Near the C-terminal end of ADP-ribosylation factor-like protein 14 (ARL14), a small GTPase of the ARF family, a phenylalanine stands on a helix rich in lysine and serine. It is the most distinctive feature of the site studied here, an aromatic patch in largely polar surroundings. The binder is a 64-residue minibinder. Its complexes with the target are modelled and the effect of each swap on binding is predicted from those models; nothing here is measured.

Target, ARL14 from Dipodomys: MGQLSCRNRNVKQVHVLLLGLDWAGKSTVLYKLKHAQDFTTLPTIGFNVEMIEVEDGPPITVWDIGGQEKMRPTWSLHCEEADGLVYVVDSTDQRRLKDSCKEFKHILSNKHLKNVPVLILANKQDAPGALNAEDITRMFKVHKLCSSRSWYVQPCCALTGKGLAEASAKLTSFLKSHRKTRDTLAFFKQK

Starting binder: QDFADFSDDGKALFKSFMNVFKNIPFSNYSSEDKDEAADYLLEDIDDEEERQRLWDILIKLMNQ

Predicted structure:
Amino acid sequence: MGQLSCRNRNVKQVHVLLLGLDWAGKSTVLYKLKHAQDFTTLPTIGFNVEMIEVEDGPPITVWDIGGQEKMRPTWSLHCEEADGLVYVVDSTDQRRLKDSCKEFKHILSNKHLKNVPVLILANKQDAPGALNAEDITRMFKVHKLCSSRSWYVQPCCALTGKGLAEASAKLTSFLKSHRKTRDTLAFFKQK
Amino acid sequence: QDFADFSDDGKALFKSFMNVFKNIPFSNYSSEDKDEAADYLLEDIDDEEERQRLWDILIKLMNQ
């Protein structure tokens, strides 16, 4: 009987940070994800915590942190327990894309997010002038900043739900793989 | 080898393995431990051909 098969499957909840500037569509994304299943809210100060059931895994706890400028310094307070990051970008808001990129780069420098998988939602793709996923990838320097982690830039429209099923599937795959490799690392380090 | 035809789970697993284990001195571990790790890593890969291809890759990487 292997240690990995029996013990490293503990019941710890999976924690995902949902970040992005205000008006990027974070609350719409969260709403659409919640309506795929029943959910439980956990009262929090200065942020929202929602529990999302997934078909073949532990529940995902999503930490929706305020995206207004005054709230952005608090993002780092939630990184220590994060198993995944979802970063929402308004693909049409060229005025603030530089600020969004700056905050993305800053949060990824947090040591607690090292190796943590990142899903970028290139939101509002149905609107005229939206930058496509490849443009967002280049502007946010994702190949460089995420070279040591799993990542994907998912085009989506949160208002219609387009792209969100694909986003959820990618996120689930990333979270499962991240958990298994961390368990395996702990297994080897015990030897 | 070209990994473009692997499933999303297979791709995510391979990427995560390389990111976490690129600096691990695998020569310090028994073949039994490497086999157990590969079995655990691949247990959710449903396609038998894909699982075998990934197994061969992971074992080769751990025996370098």

The phenylalanine is the target's F188. In the starting model the binder surrounds it with F21 from helix 1, F26 and Y29 from the following loop, and A37 from helix 2. Helix 1 also runs along the target's S173, S177 and T181, while helix 2 reaches K180, D183 and the N-terminal residues G2, Q3 and L4. Each trial below is compared with the current lead, the best design so far.

### Trial 1: Y29F + E36A + L41T

Trial 1 combines Y29F in the loop with E36A and L41T in helix 2, and the result is a large predicted loss. The starting design remains the current lead. There, the binder's Y29 hydrogen-bonds to the backbone of F188 and packs against F188 and K191. E36 hydrogen-bonds to the backbone of Q3 and L4, and L41 lies against K180, T181 and T184. The variant's placement is too uncertain for its new contacts to be read. The swaps take away a hydroxyl, a carboxylate and some nonpolar bulk, any of which may matter, and the trial cannot say which weighs most.

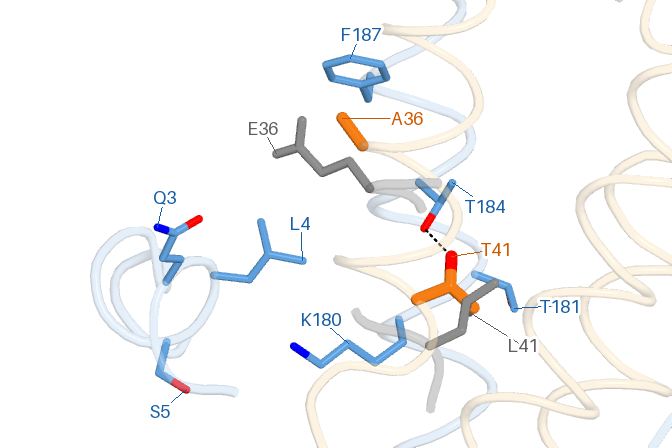
The binder's E36A and L41T with target residues Q3, L4, S5, K180, T181, T184 and F187; old side chains are gray, new ones orange and target residues blue. Here and below, any dashes link polar atoms that lie close in one sampled model; the text counts only contacts that most of the models share.

### Trial 2: D9E + K15R

With D9E and K15R, both in helix 1, the binder is predicted to bind less well, and the current lead stands. D9 hydrogen-bonds to the target's S173 and forms a salt bridge with K176; E9 makes only marginal contact with S173. K15 packs against R149 and S150, whereas R15 has no lasting contact. Nearby, S16 no longer packs on S177, nor L41 on T181. Both swaps preserve charge, so the altered side-chain size is a more likely cause than electrostatics, though the two effects cannot be separated.

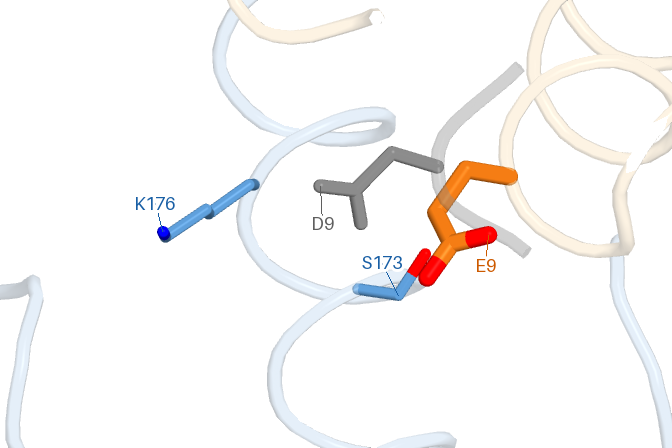
The binder's D9E beside target residues S173 and K176.

### Trial 3: F17N

The single swap F17N, in the middle of helix 1, makes a poorer predicted binder, so the current lead is unchanged. F17 has only slight contact with the target's T181, and N17 gains a hydrogen bond to that same threonine. The new bond does not make up for what changes elsewhere: F21 no longer packs on F188, and L41 loses T181. A plausible inference is that the smaller, polar asparagine cannot replace the bulk of phenylalanine, which may help to hold its neighbors in place.

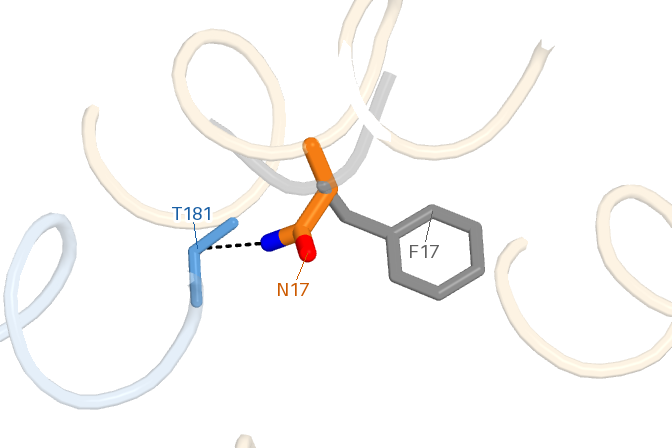
The binder's F17N beside target residue T181.

### Trial 4: E36N

Trial 4 tests E36N alone, on helix 2, and gives a predicted loss; the current lead is retained. E36 packs against the target's G2, L4 and F187 and hydrogen-bonds to the backbone of Q3 and L4. N36 holds none of these contacts steadily. Asparagine is polar too, but shorter and uncharged, so it probably cannot reach the N-terminal segment as glutamate does. Because nothing else is altered, the loss can be assigned to this position.

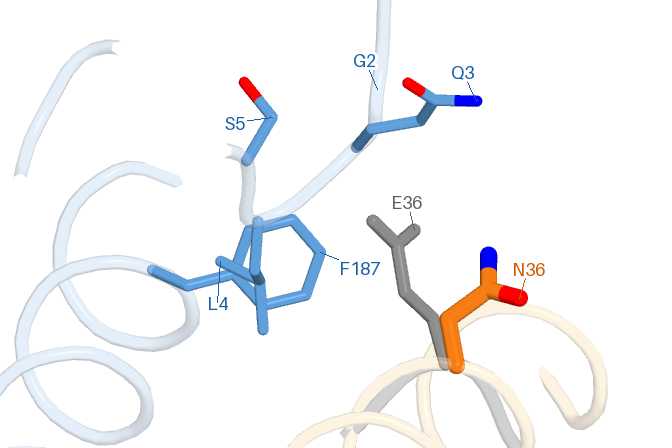
The binder's E36N with target residues G2, Q3, L4, S5 and F187.

### Trial 5: V20Q + L41N

V20Q on helix 1 is paired with L41N on helix 2, and a large predicted loss follows. The current lead does not change. V20 packs on the target's T181 and L185, and L41 on K180, T181 and T184. No reliable placement emerges for the variant, so the contacts of Q20 and N41 remain unknown. Both swaps put a polar amide where a nonpolar side chain was packed, which probably costs favorable burial, but their shares of the loss cannot be told apart.

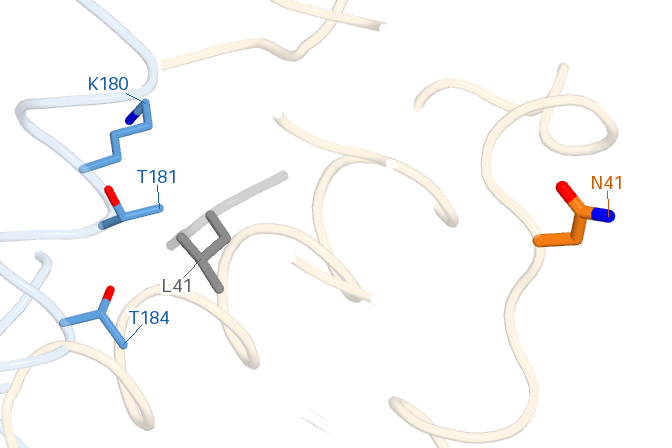
The binder's L41N, with the variant laid onto the earlier design's pose, and target residues K180, T181 and T184.

### Trial 6: S16Q + N19Q

S16Q and N19Q, one helical turn apart on helix 1, together yield a poorer predicted binder, and the current lead holds. S16 packs on the target's S177 and T181 and hydrogen-bonds to T181; Q16 retains the T181 contacts but not S177. N19 and Q19 both pack on S148. Although I24 gains packing on F188, D8 loses its packing on K170, D9 its salt bridge with K176, and A12 its packing on F174. The longer glutamines may crowd this close-packed helix, though the pair cannot be resolved into separate effects.

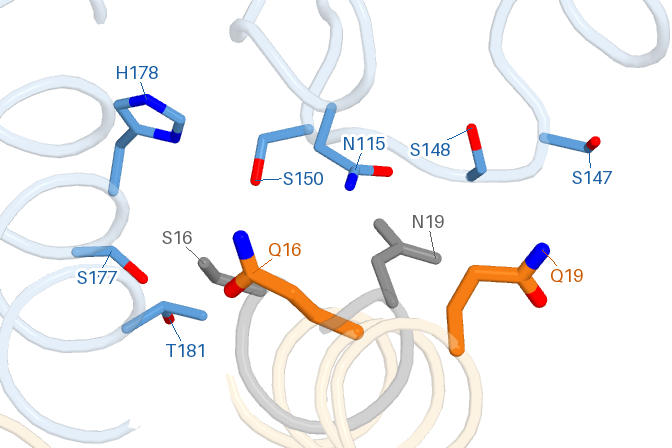
The binder's S16Q and N19Q with target residues N115, S147, S148, S150, S177, H178 and T181.

### Trial 7: Q1P + L13M

Trial 7 joins Q1P, at the binder's N-terminus, to L13M on helix 1. The pair brings a predicted gain and becomes the current lead. Neither Q1 nor P1 has a steady contact with the target. At position 13, leucine contributes a backbone hydrogen bond to S177, while the side chain of M13 packs on S177 and K180. S16 also gains a hydrogen bond to the backbone of S177. Methionine's long, nonpolar side chain plausibly suits this surface, but Q1P is not tested separately, so the credit stays shared.

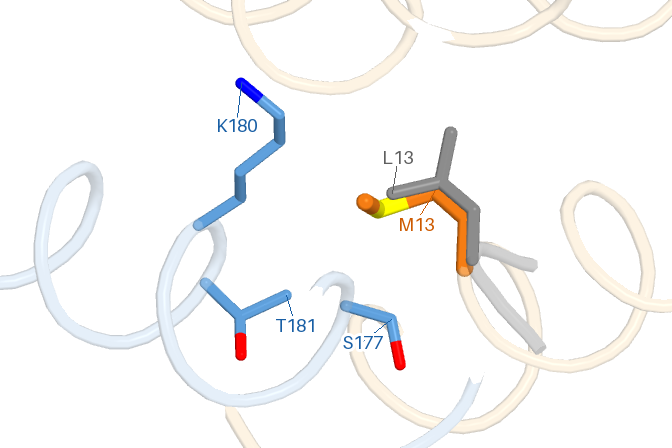
The binder's L13M with target residues S177, K180 and T181.

### Trial 8: A37L + L41Y

A37L and L41Y enlarge two side chains on helix 2, with a large predicted loss as the outcome. The design from trial 7 stays the current lead. In it, A37 packs on the target's F188 and L41 on K180, T181 and T184. The variant has no dependable modelled placement, so its contacts cannot be compared. Both positions already touch the target, and the added bulk may simply not fit, but the trial does not show which swap does more harm.

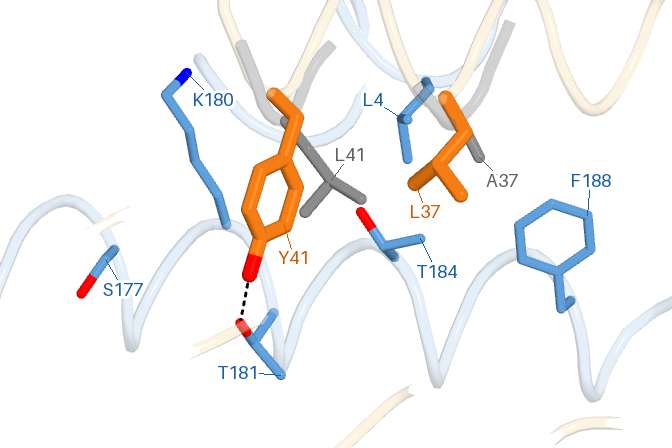
The binder's L41Y and A37L with target residues L4, S177, K180, T181, T184 and F188.

### Trial 9: A12I

A12I, a single swap on helix 1, makes a better predicted binder and becomes the current lead. A12 packs on the target's S173 and F174 and makes a backbone hydrogen bond to S177. I12 packs on the same two residues without that bond. Around it, S16 exchanges its hydrogen bond to the backbone of S177 for bonds to S150 and S177, and D44 gains packing on K180, while D8 loses its packing on K170 and D9 its salt bridge with K176. The larger nonpolar side chain probably covers F174 better, which may outweigh the lost polar contacts.

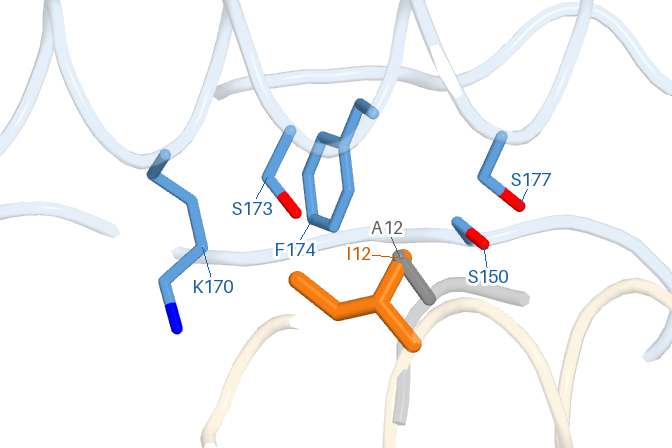
The binder's A12I with target residues S150, K170, S173, F174 and S177.

### Trial 10: N23L

N23L, in the loop after helix 1, is predicted to weaken binding, and the trial 9 design remains the current lead. N23 has no steady contact, whereas L23 packs on the target's L185, and I24 gains packing on L185 and F188. Against this, S16 loses its hydrogen bonds to S150 and S177, and F21 its packing on T181. The added nonpolar contact may come at the expense of helix 1, but the contacts alone do not settle the matter.

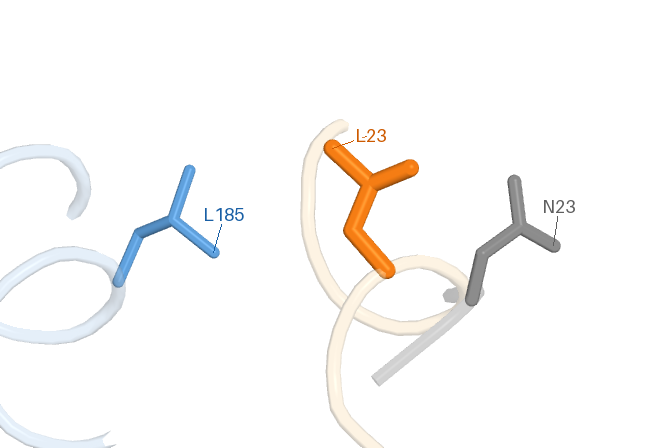
The binder's N23L, with the old binder laid onto the new pose, and target residue L185.

### Trial 11: V20I + D35I + L42V

Trial 11 combines V20I on helix 1 with D35I and L42V on helix 2. The outcome is a predicted gain, and the triple variant becomes the current lead. V20 packs on the target's T181 and L185; I20 retains both and adds N115. Positions 35 and 42 have no steady target contact before or after. S16 returns to the backbone of S177, packs on S177 and hydrogen-bonds to T181, giving up its bonds to S150 and S177, while Y29 loses its hydrogen bond to the backbone of F188. Isoleucine's extra nonpolar bulk plausibly helps at position 20, though the other two swaps could also contribute.

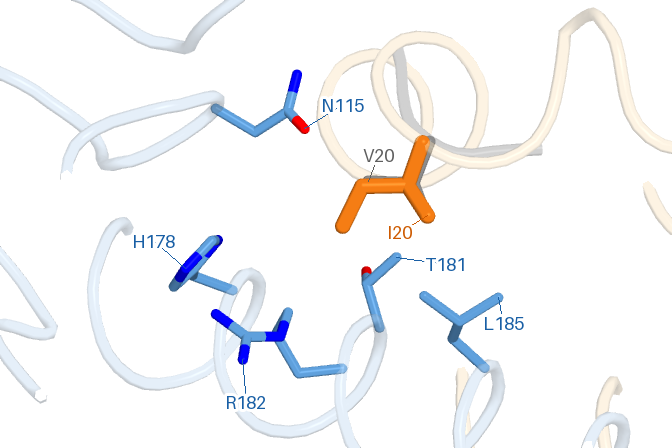
The binder's V20I with target residues N115, H178, T181, R182 and L185.

### Trial 12: D46E

D46E, in the loop after helix 2, leaves predicted binding about the same, so the current lead is kept. Neither D46 nor E46 has a steady contact with the target. The swap also preserves the negative charge, which fits the absence of any clear effect.

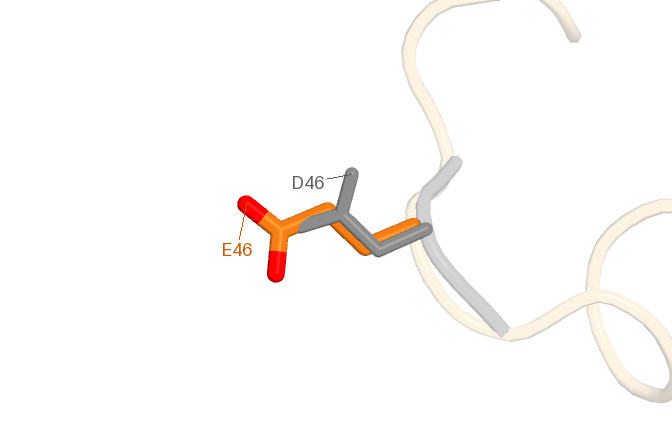
The binder's D46E, with no target residue close enough to be drawn.

### Trial 13: F17Y + Y40R

F17Y on helix 1 and Y40R on helix 2 together produce a large predicted loss; the current lead stays in place. Y17 packs on the target's T181, a firmer contact than F17 makes. Y40 packs on L4, N8, K180 and D183 and hydrogen-bonds to D183, but R40 packs only on F187. The backbone hydrogen bond from position 40 to K180 survives. Elsewhere D8 loses its salt bridge with K170, M13 its packing on S177, and S16 its bond to the S177 backbone. Losing tyrosine's ring and hydroxyl is a likely contributor, although F17Y is not excluded.

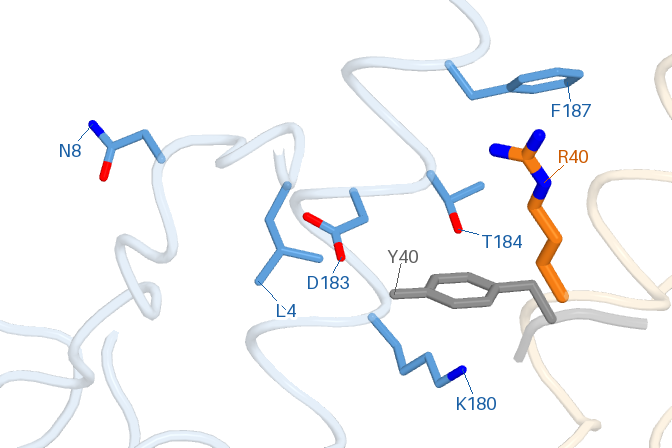
The binder's Y40R with target residues L4, N8, K180, D183, T184 and F187.

### Trial 14: I12Y + F21H + E36G

I12Y and F21H on helix 1 join E36G on helix 2, and the combination is a far poorer predicted binder. The current lead is unaffected. Y12 packs on the target's S150 and K170 as well as S173 and F174, and D9 regains its salt bridge with K176. However, H21 holds none of F21's packing on T181, T184, L185 and F188, and G36 only grazes G2 and Q3. The smaller, more polar histidine and the absent glutamate side chain probably both cost binding, in proportions the trial leaves open.

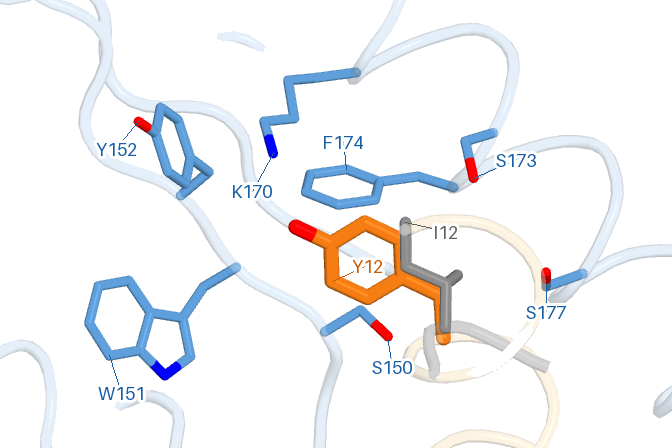
The binder's I12Y with target residues S150, W151, Y152, K170, S173, F174 and S177.

### Trial 15: E36D + Y40M

E36D and Y40M, one turn apart on helix 2, give a large predicted loss, and the current lead again stands. D36 still packs on the target's F187 but loses G2, L4 and the hydrogen bonds to the backbone of Q3 and L4. M40 packs on T184 and F187, without Y40's contacts to L4, N8, K180 and D183. Aspartate retains the charge but is shorter, and methionine lacks the ring and hydroxyl; either change could plausibly account for much of the loss.

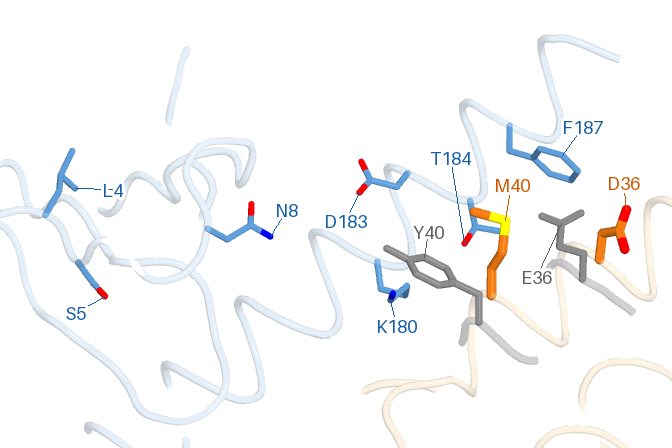
The binder's Y40M and E36D with target residues L4, S5, N8, K180, D183, T184 and F187.

### The final design and what the target wants

The overall best is the design from trial 11, which carries Q1P, L13M, A12I, V20I, D35I and L42V. It shows a large predicted gain over the start, with a confidently modelled interface.

Final binder: PDFADFSDDGKIMFKSFMNIFKNIPFSNYSSEDKIEAADYLVEDIDDEEERQRLWDILIKLMNQ

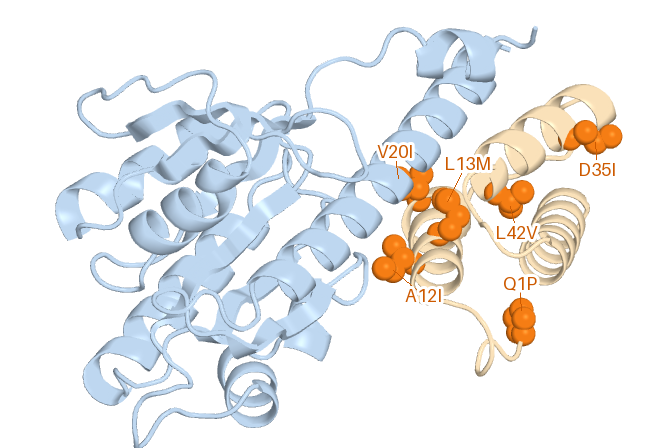
The whole final complex, with the target in pale blue, the binder in pale orange and the side chains that differ from the start as orange spheres.

For this target, the predictions favor a nonpolar face on helix 1. Isoleucine at position 12 has the clearest support, since it is tested alone against S173 and F174. Isoleucine at 20, near N115, T181 and L185, and methionine at 13, near S177 and K180, are favored within combinations. Phenylalanine at 21 packs on F188 and its neighbors, and the one variant that replaces it fares much worse, alongside two other swaps. F17 also appears worth keeping, despite its slight contact with the target.

On helix 2, the predictions favor glutamate at 36, long enough to reach the backbone of Q3 and L4. Asparagine fails there alone, and alanine, glycine and aspartate fail in combinations. Tyrosine at 40, between L4, N8, K180 and D183, and leucine at 41, against K180 and T184, also look important, but their replacements are never tested alone. Acidic side chains suit the lysines: D8 faces K170, D33 faces K191, and E43 and D44 face K180.

The predictions advise against polar replacements at packed nonpolar positions, extra bulk on helix 2 where it already meets the target, and longer side chains at 9, 16 and 19, with the doubt that paired swaps leave. N23L adds a caution: a new contact with the target does not by itself mean stronger predicted binding.